# Mutating a minibinder against a Bacteroidota acyltransferase

The starting design was a 92-residue minibinder directed at an acyltransferase from Bacteroidota. Every structure and binding effect described here was predicted by computer, and none was measured.

Target sequence: MLKLCKKKFQSFADTAEIRPGVYVVGCSKISIGNRVAIRPGSMIHGMSDNLTTSIIIEDDVLLGSGVHMYVSNHCYDNPDIPIYDQGHYPSEPIIIRKGAWLGANVIVLPGVEIGANTVVAAGAVVTKSLPAKVVAGGVPAKIIKTIQNFQAENKG

Starting binder: MSVLEALAMAGISPQQFLEIALREMKKMAKGDPDDPDNPPGFTKEDQREIMKLIFLDLAKEFGIKNPEEYLDDPEKMVEIMEKVLKELEAAQ

The predicted pose of the binder on its target:
């Protein structure tokens, strides 16, 4: 297992922390913002032939344990040739906006943008982009509620 | 396209996926308020809502009948999904 090299990333902010046990493919296509934390077991698959930047993880994003991100899907439309020789559909970028929190074992599929300060509950599969400031969960992920703007609520 | 078809295109088998989902359901059934993977402000009620949502979604994908009958029984929901996983493993 290769040691993660921060210099191979397209961008890697000084305050970001990628814990031991995180697997990254395609580092040159991945941008990591300030104060990002990625917990062990996460797999960040950013390999792409068609994108200059395949995965953007903005400032203050927290990734729980075992989060998976994939920008490419395998082709297998032609039964007369090996799947390996059929290639991949064009990569679609993943963007995790500032302050989003992804729970443990969330799976993010190609082309998904997760909006700022959105919470994705553990175990969710995100197949479509999510707006900012929501809580989403499920398989596939759906919006459960909005996150209130504010200071702490004072329950009477 | 179904979520299982989308996962397969990404190289994730139904077995691999169900192993992950079941792990999270077990944690939610326990409802540990100190779980570090929960975001700030996530309540026990939020965890139960998520568990029920995941169970209903998985029941649809794996053909479990009358899943609504089990929503008040977290242990039963886990047991049902454990059986589905064992069936997938045996089919290898």
């Amino acid at each position: 297992m290769l040691k993660l090299c921060k210099k191979k990333f397209q961008s890697f902010a000084d305050t970001a922390e990628i814990r031991p046990g995180v697997y990254v493919v395609g580092c040159s296509k991945i941008s990591i913002g300030n104060r990002v934390a990625i917990r062990p077991g996460s797999m960040i698959h950013g390999m792409s032939d068609n994108l200059t930047t395949s995965i953007i993880i903005e400032d203050d994003v927290l990734l729980g344990s075992g989060v998976h991100m994939y920008v490419s899907n395998h082709c297998y439309d032609n039964p007369d040739i090996p799947i390996y020789d059929q290639g991949h559909y064009p990569s679609e970028p993943i963007i995790i906006r500032k302050g989003a929190w992804l729970g443990a074992n969330v799976i993010v599929l190609p082309g998904v943008e997760i909006g700022a300060n959105t919470v994705v509950a553990a175990g969710a599969v995100v197949t479509k982009s999510l707006p900012a400031k929501v809580v989403a969960g499920g398989v596939p992920a759906k919006i459960i509620k909005t996150i209130q703007n504010f200071q702490a609520e004072n329950k009477g | 396209m179904s979520v299982l078809e989308a996962l397969a295109m990404a190289g994730i088998s139904p077995q691999q996926f169900l192993e992950i989902a079941l792990r999270e359901m077990k944690k939610m059934a326990k409802g540990d308020p100190d779980d570090p993977d929960n975001p700030p402000g996530f309540t026990k009620e939020d965890q139960r809502e998520i568990m029920k949502l995941i169970f209903l979604d998985l029941a649809k994908e794996f053909g479990i009948k009358n899943p609504e009958e089990y929503l008040d029984d977290p242990e039963k929901m886990v047991e049902i999904m454990e059986k589905v996983l064992k069936e997938l493993e045996a089919a290898q």

The binder met the target with three helices and their connecting loops. Binder V3, L7 and F17 covered a hydrophobic patch formed by target I107, V125, V139 and P140, while binder E24 hydrogen-bonded to target N105. From the long loop, binder D37 formed a salt bridge with target R39, and binder P39 and P40 rested on target W101. In the third helix, binder D46 and D57 paired with target K145 and K142, respectively.

Each mutant was made from, and compared with, the baseline, meaning the best design so far. All mutations were in the binder.

## E24→W and P36→R

E24→W with P36→R gave a large predicted loss. E24 had fitted against target A104, N105, A122 and G123, whereas P36 had only grazed the target. Tryptophan may have been too bulky, but the mutant could not be placed reliably, so the cause remained uncertain.

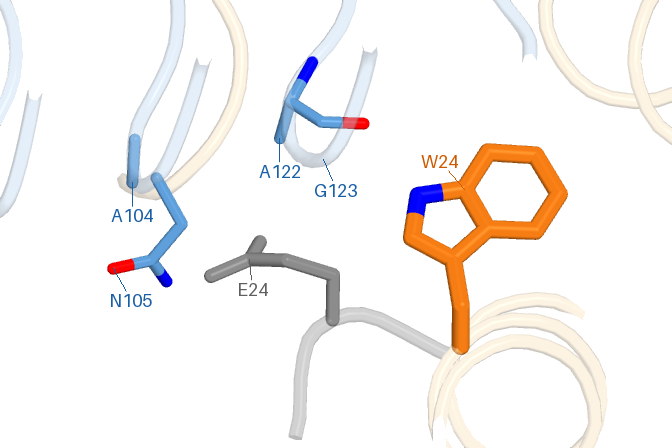
E24→W near target A104, N105, A122 and G123, with the old side chain gray, the new one orange and target residues blue. The close-ups each come from a single predicted structure, whose polar contacts are dashed; the text counts only contacts that most of the models share.

## M9→G and I54→L

With M9→G and I54→L, the modelled interaction got stronger. In the first helix, glycine gave up methionine's packing on target N73, Y76 and Y89 but kept the backbone hydrogen bond to target H74. Nearby, binder E5 gained contact with target Y76 and binder A6 bonded to target N73, suggesting that the helix had settled differently. L54, like the isoleucine, made only glancing contact. Neither mutation could be credited alone, and both entered the baseline.

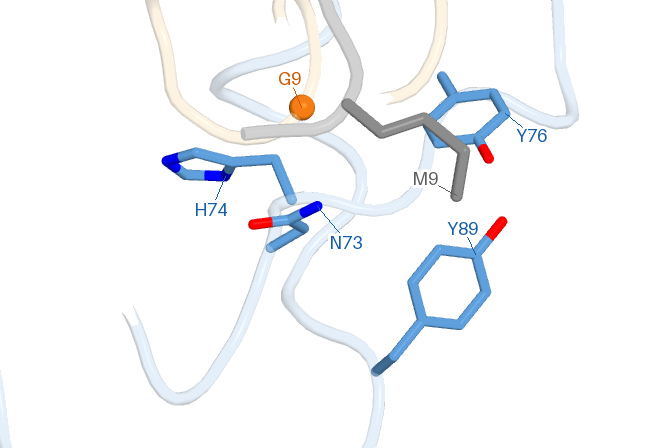
M9→G beside target N73, H74, Y76 and Y89.

## A10→K and I12→F

Combining A10→K and I12→F made the modelled interaction much weaker. K10 reached target S72 and N73, and F12 packed on target H68, Y70 and I107, but binder G9 lost its bond to target H74. The larger side chains may have displaced the neighbouring backbone.

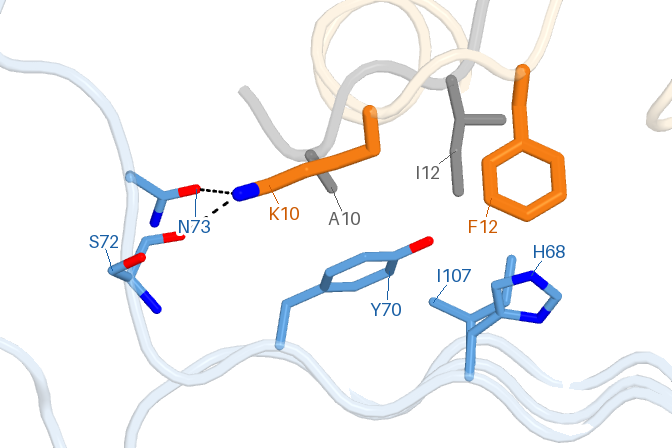
A10→K and I12→F among target H68, Y70, S72, N73 and I107.

## M28→F

M28→F produced a predicted loss. Methionine had packed on target A122 from the second helix, and phenylalanine only brushed it. A flexible chain probably followed this surface better than a rigid ring.

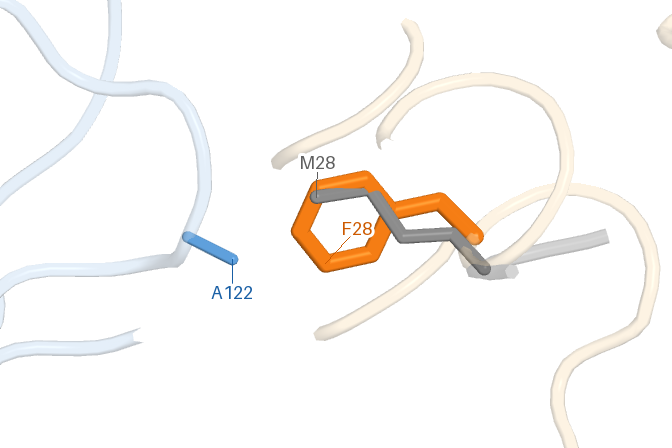
M28→F next to target A122.

## D37→F

The modelled interaction weakened with D37→F. Besides its salt bridge to target R39, the aspartate had hydrogen-bonded to the backbone and side chain of target S65. Phenylalanine packed on target R39 and G64, but its uncharged ring could replace none of those bonds.

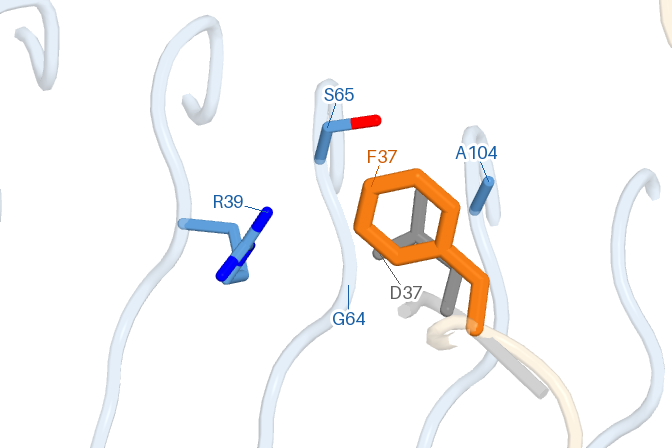
D37→F with target R39, G64, S65 and A104.

## D37→I

D37→I also brought a predicted loss. Isoleucine forfeited the same polar bonds and made only slight contact with target W101. Neither an aromatic nor an aliphatic group had replaced the carboxylate, suggesting that this site favored polar pairing.

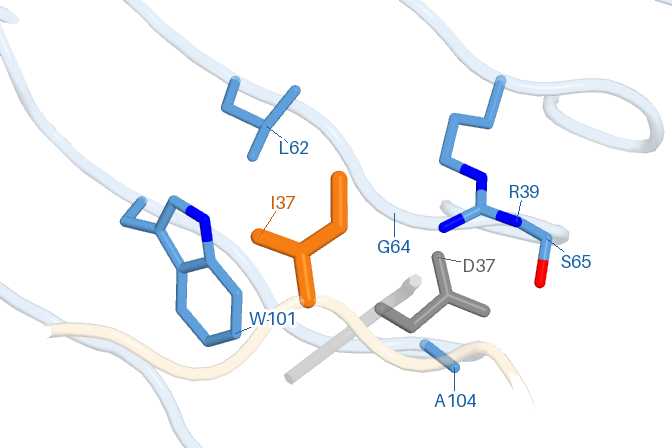
D37→I with target R39, L62, G64, S65, W101 and A104.

## K27→F and D37→Y

Together, K27→F and D37→Y weakened the modelled interaction. Position 27, already marginal, lost steady contact with the target. Y37 lay against target R39 but, despite its hydroxyl, restored none of the aspartate's bonds. This fitted the single mutations at 37, although K27→F may have contributed.

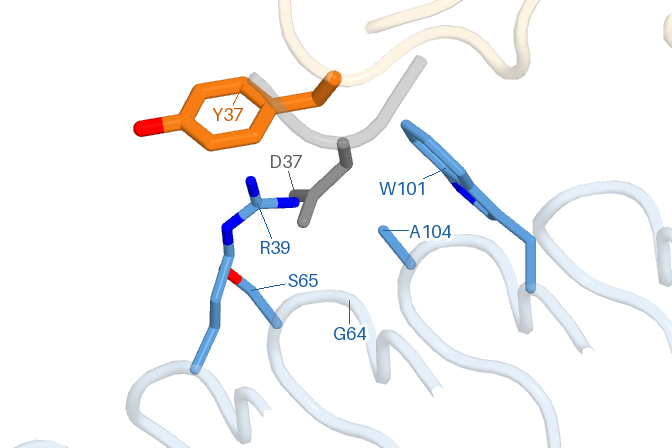
D37→Y with target R39, G64, S65, W101 and A104.

## N38→E and L54→V

A large predicted loss followed N38→E and L54→V. Position 38 skimmed target W101 both before and after, and V54 gained packing on target G138. Elsewhere, binder E5, A6 and M28 lost contacts. The local changes did not explain so large an effect.

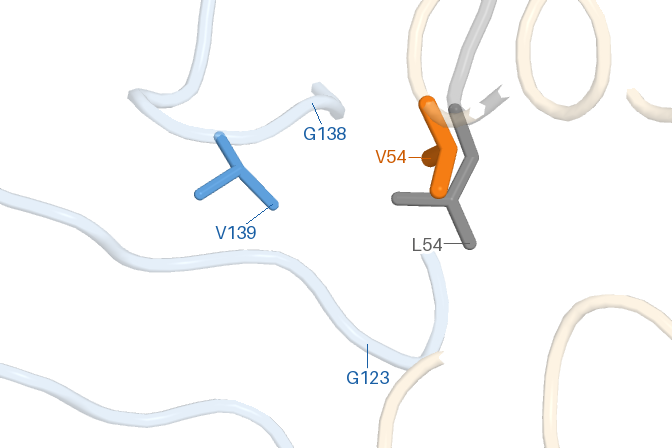
L54→V near target G123, G138 and V139.

## V3→F

For V3→F, the modelled interaction was weaker. Phenylalanine kept valine's contacts with target V125 and V139 but lost target P140, and binder E5 left target Y76. The compact valine apparently fitted this hydrophobic patch better.

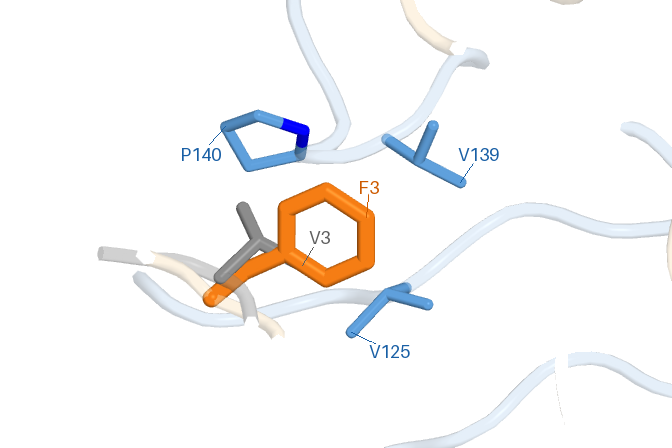
V3→F against target V125, V139 and P140.

## I20→R

I20→R yielded a predicted gain. From the second helix, isoleucine had simply packed on target N105. Arginine hydrogen-bonded to the backbones of target G66 and N105 and to the side chains of target H68 and N105, while packing on H68, N105 and I107. Its long reach and guanidinium donors probably suited this cluster of acceptors. The mutation joined the baseline.

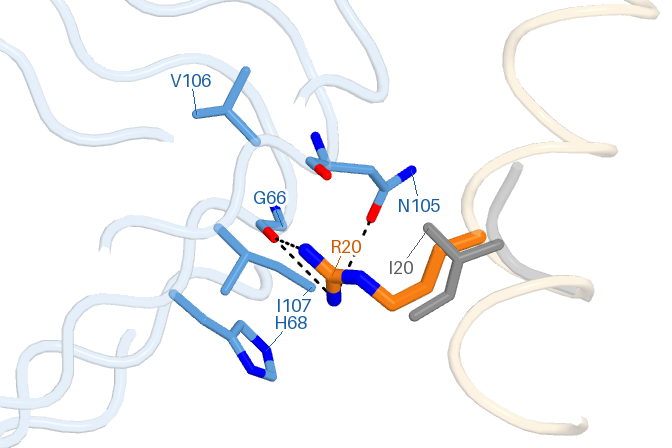
I20→R among target G66, H68, N105, V106 and I107.

## E24→L and E61→F

The pair E24→L and E61→F left the modelled interaction much weaker. Leucine kept only the contact with target A122, losing glutamate's hydrogen bond to target N105. F61 packed more closely on target V139, but binder D46 lost its salt bridge to target K145. The added hydrophobic contact seemed a poor trade for those polar bonds.

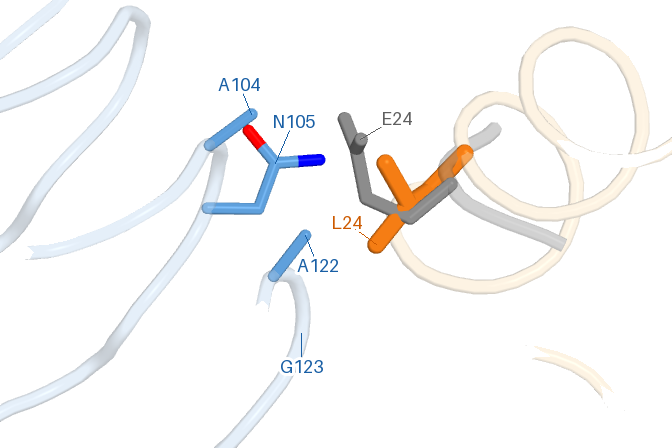
E24→L with target A104, N105, A122 and G123.

## P40→F

P40→F left the modelled interaction essentially unchanged. Phenylalanine kept proline's contact with target W101 and added target V119, which binder P39 gave up while gaining target L62. Packing appeared to have been merely redistributed, and the baseline kept P40.

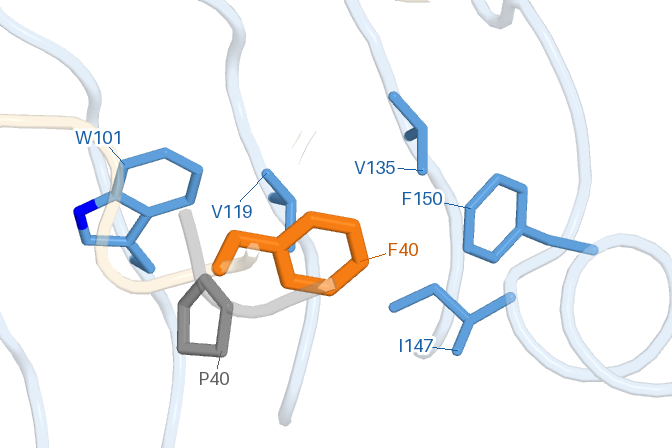
P40→F near target W101, V119, V135, I147 and F150.

## E24→Y and D37→Q

E24→Y with D37→Q caused a large predicted loss. The binder shifted: Y24 left target N105 and bonded to the backbone of target G138, while Q37 lost the bonds to target R39 and S65. Binder V3 and L7 also came off target V125. Removing both carboxylates may have loosened what held the binder in register.

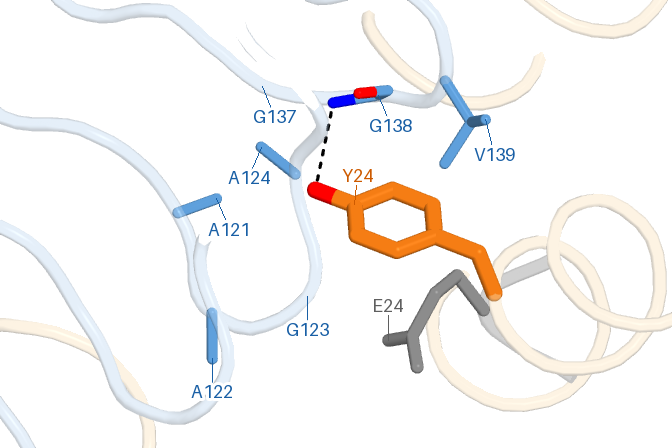
E24→Y, with the old binder overlaid on the new pose, near target A121, A122, G123, G137, G138 and V139.

## G9→H

G9→H made no appreciable difference to the modelled interaction. Histidine added packing on target N73 and Y76 and kept the backbone bond to target H74, while binder A10 lost contact with target Y70. Side-chain packing at position 9 seemed dispensable, and glycine stayed.

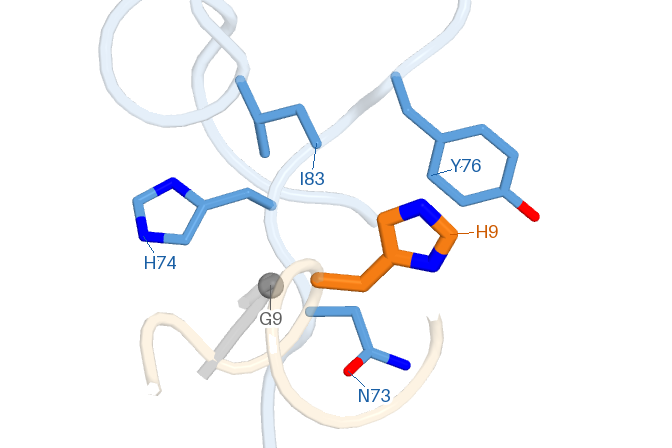
G9→H beside target N73, H74, Y76 and I83.

## M1→L and L7→K

With M1→L and L7→K, the predicted loss was large. Position 1 lost contact with target Y76. K7 abandoned target I107 and V125 for a salt bridge with target E92, the binder shifted, and its V3 left the hydrophobic patch. Burying a charge is costly, which could explain the move, although L7→K was not tested alone.

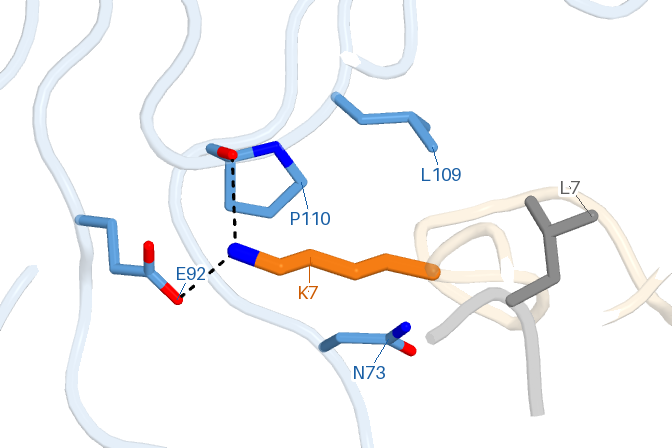
L7→K, with the old binder overlaid on the new pose, near target N73, E92, L109 and P110.

## E24→Y and P36→W

The modelled interaction became much weaker with E24→Y and P36→W. Y24 retained only target A122, and W36 packed on target R39 in place of proline's backbone hydrogen bond. Every mutant lacking E24 had now shown a large predicted loss, implicating the glutamate, though each carried a second mutation.

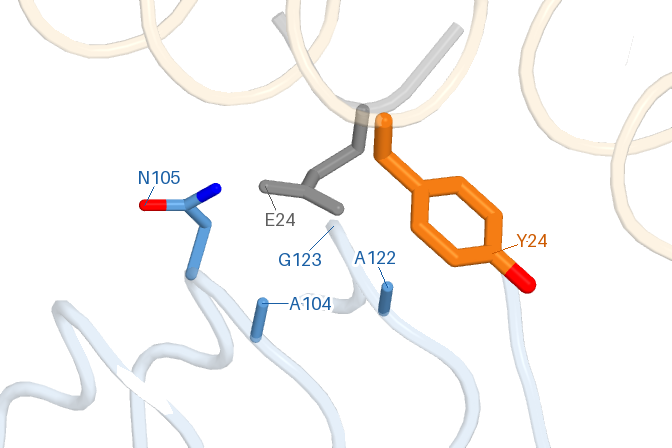
E24→Y with target A104, N105, A122 and G123.

## P40→R

P40→R was neutral for the modelled interaction. Arginine still packed on target W101 and added a hydrogen bond to the backbone of target G99. Position 40 thus appeared to tolerate quite different side chains that maintained the W101 contact. The baseline was retained.

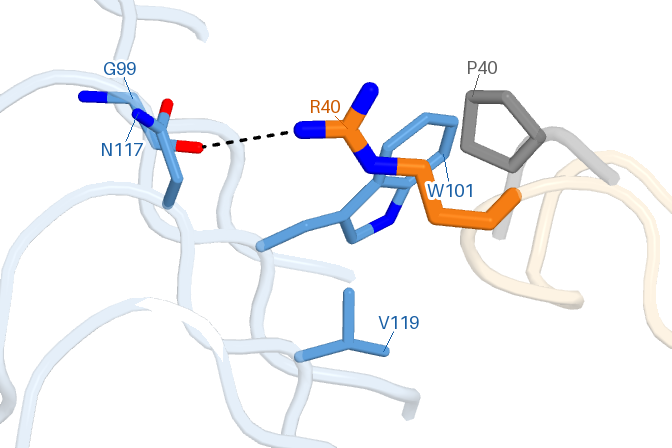
P40→R near target G99, W101, N117 and V119.

## The design with M9→G, I20→R and I54→L

The best design carried M9→G, I20→R and I54→L. It showed a large predicted gain over the start, with a confidently modelled interface.

Final binder: MSVLEALAGAGISPQQFLERALREMKKMAKGDPDDPDNPPGFTKEDQREIMKLLFLDLAKEFGIKNPEEYLDDPEKMVEIMEKVLKELEAAQ

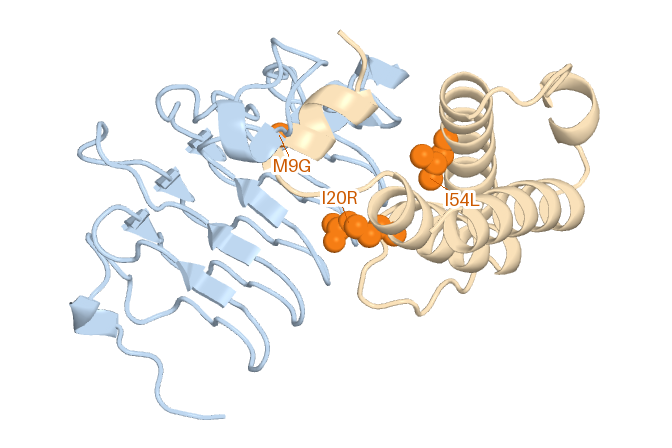
The final complex, with the target pale blue, the binder pale orange and side chains differing from the start as orange spheres.

## What the target wants from a binder

The predictions favored specific polar side chains at the center of the site: binder R20 reaching target G66, H68 and N105, binder D37 pairing with target R39 and S65, and, on less direct evidence, binder E24 bonding to target N105. They also favored aliphatic packing, with compact V3 and probably L7 on the hydrophobic patch around target V125, and flexible M28 on target A122.

Binder positions 9 and 40 were more permissive, with the tolerated variants keeping the backbone bond to target H74 and the packing on target W101, respectively. Binder F17, L53, D46 and D57 also supported the modelled interface but were never mutated.

The predictions argued against hydrophobic replacements for D37 or E24, phenylalanine at 3 or 28, and probably a charge at 7 or added bulk at both 10 and 12. New contacts often brought no predicted gain when established ones were lost.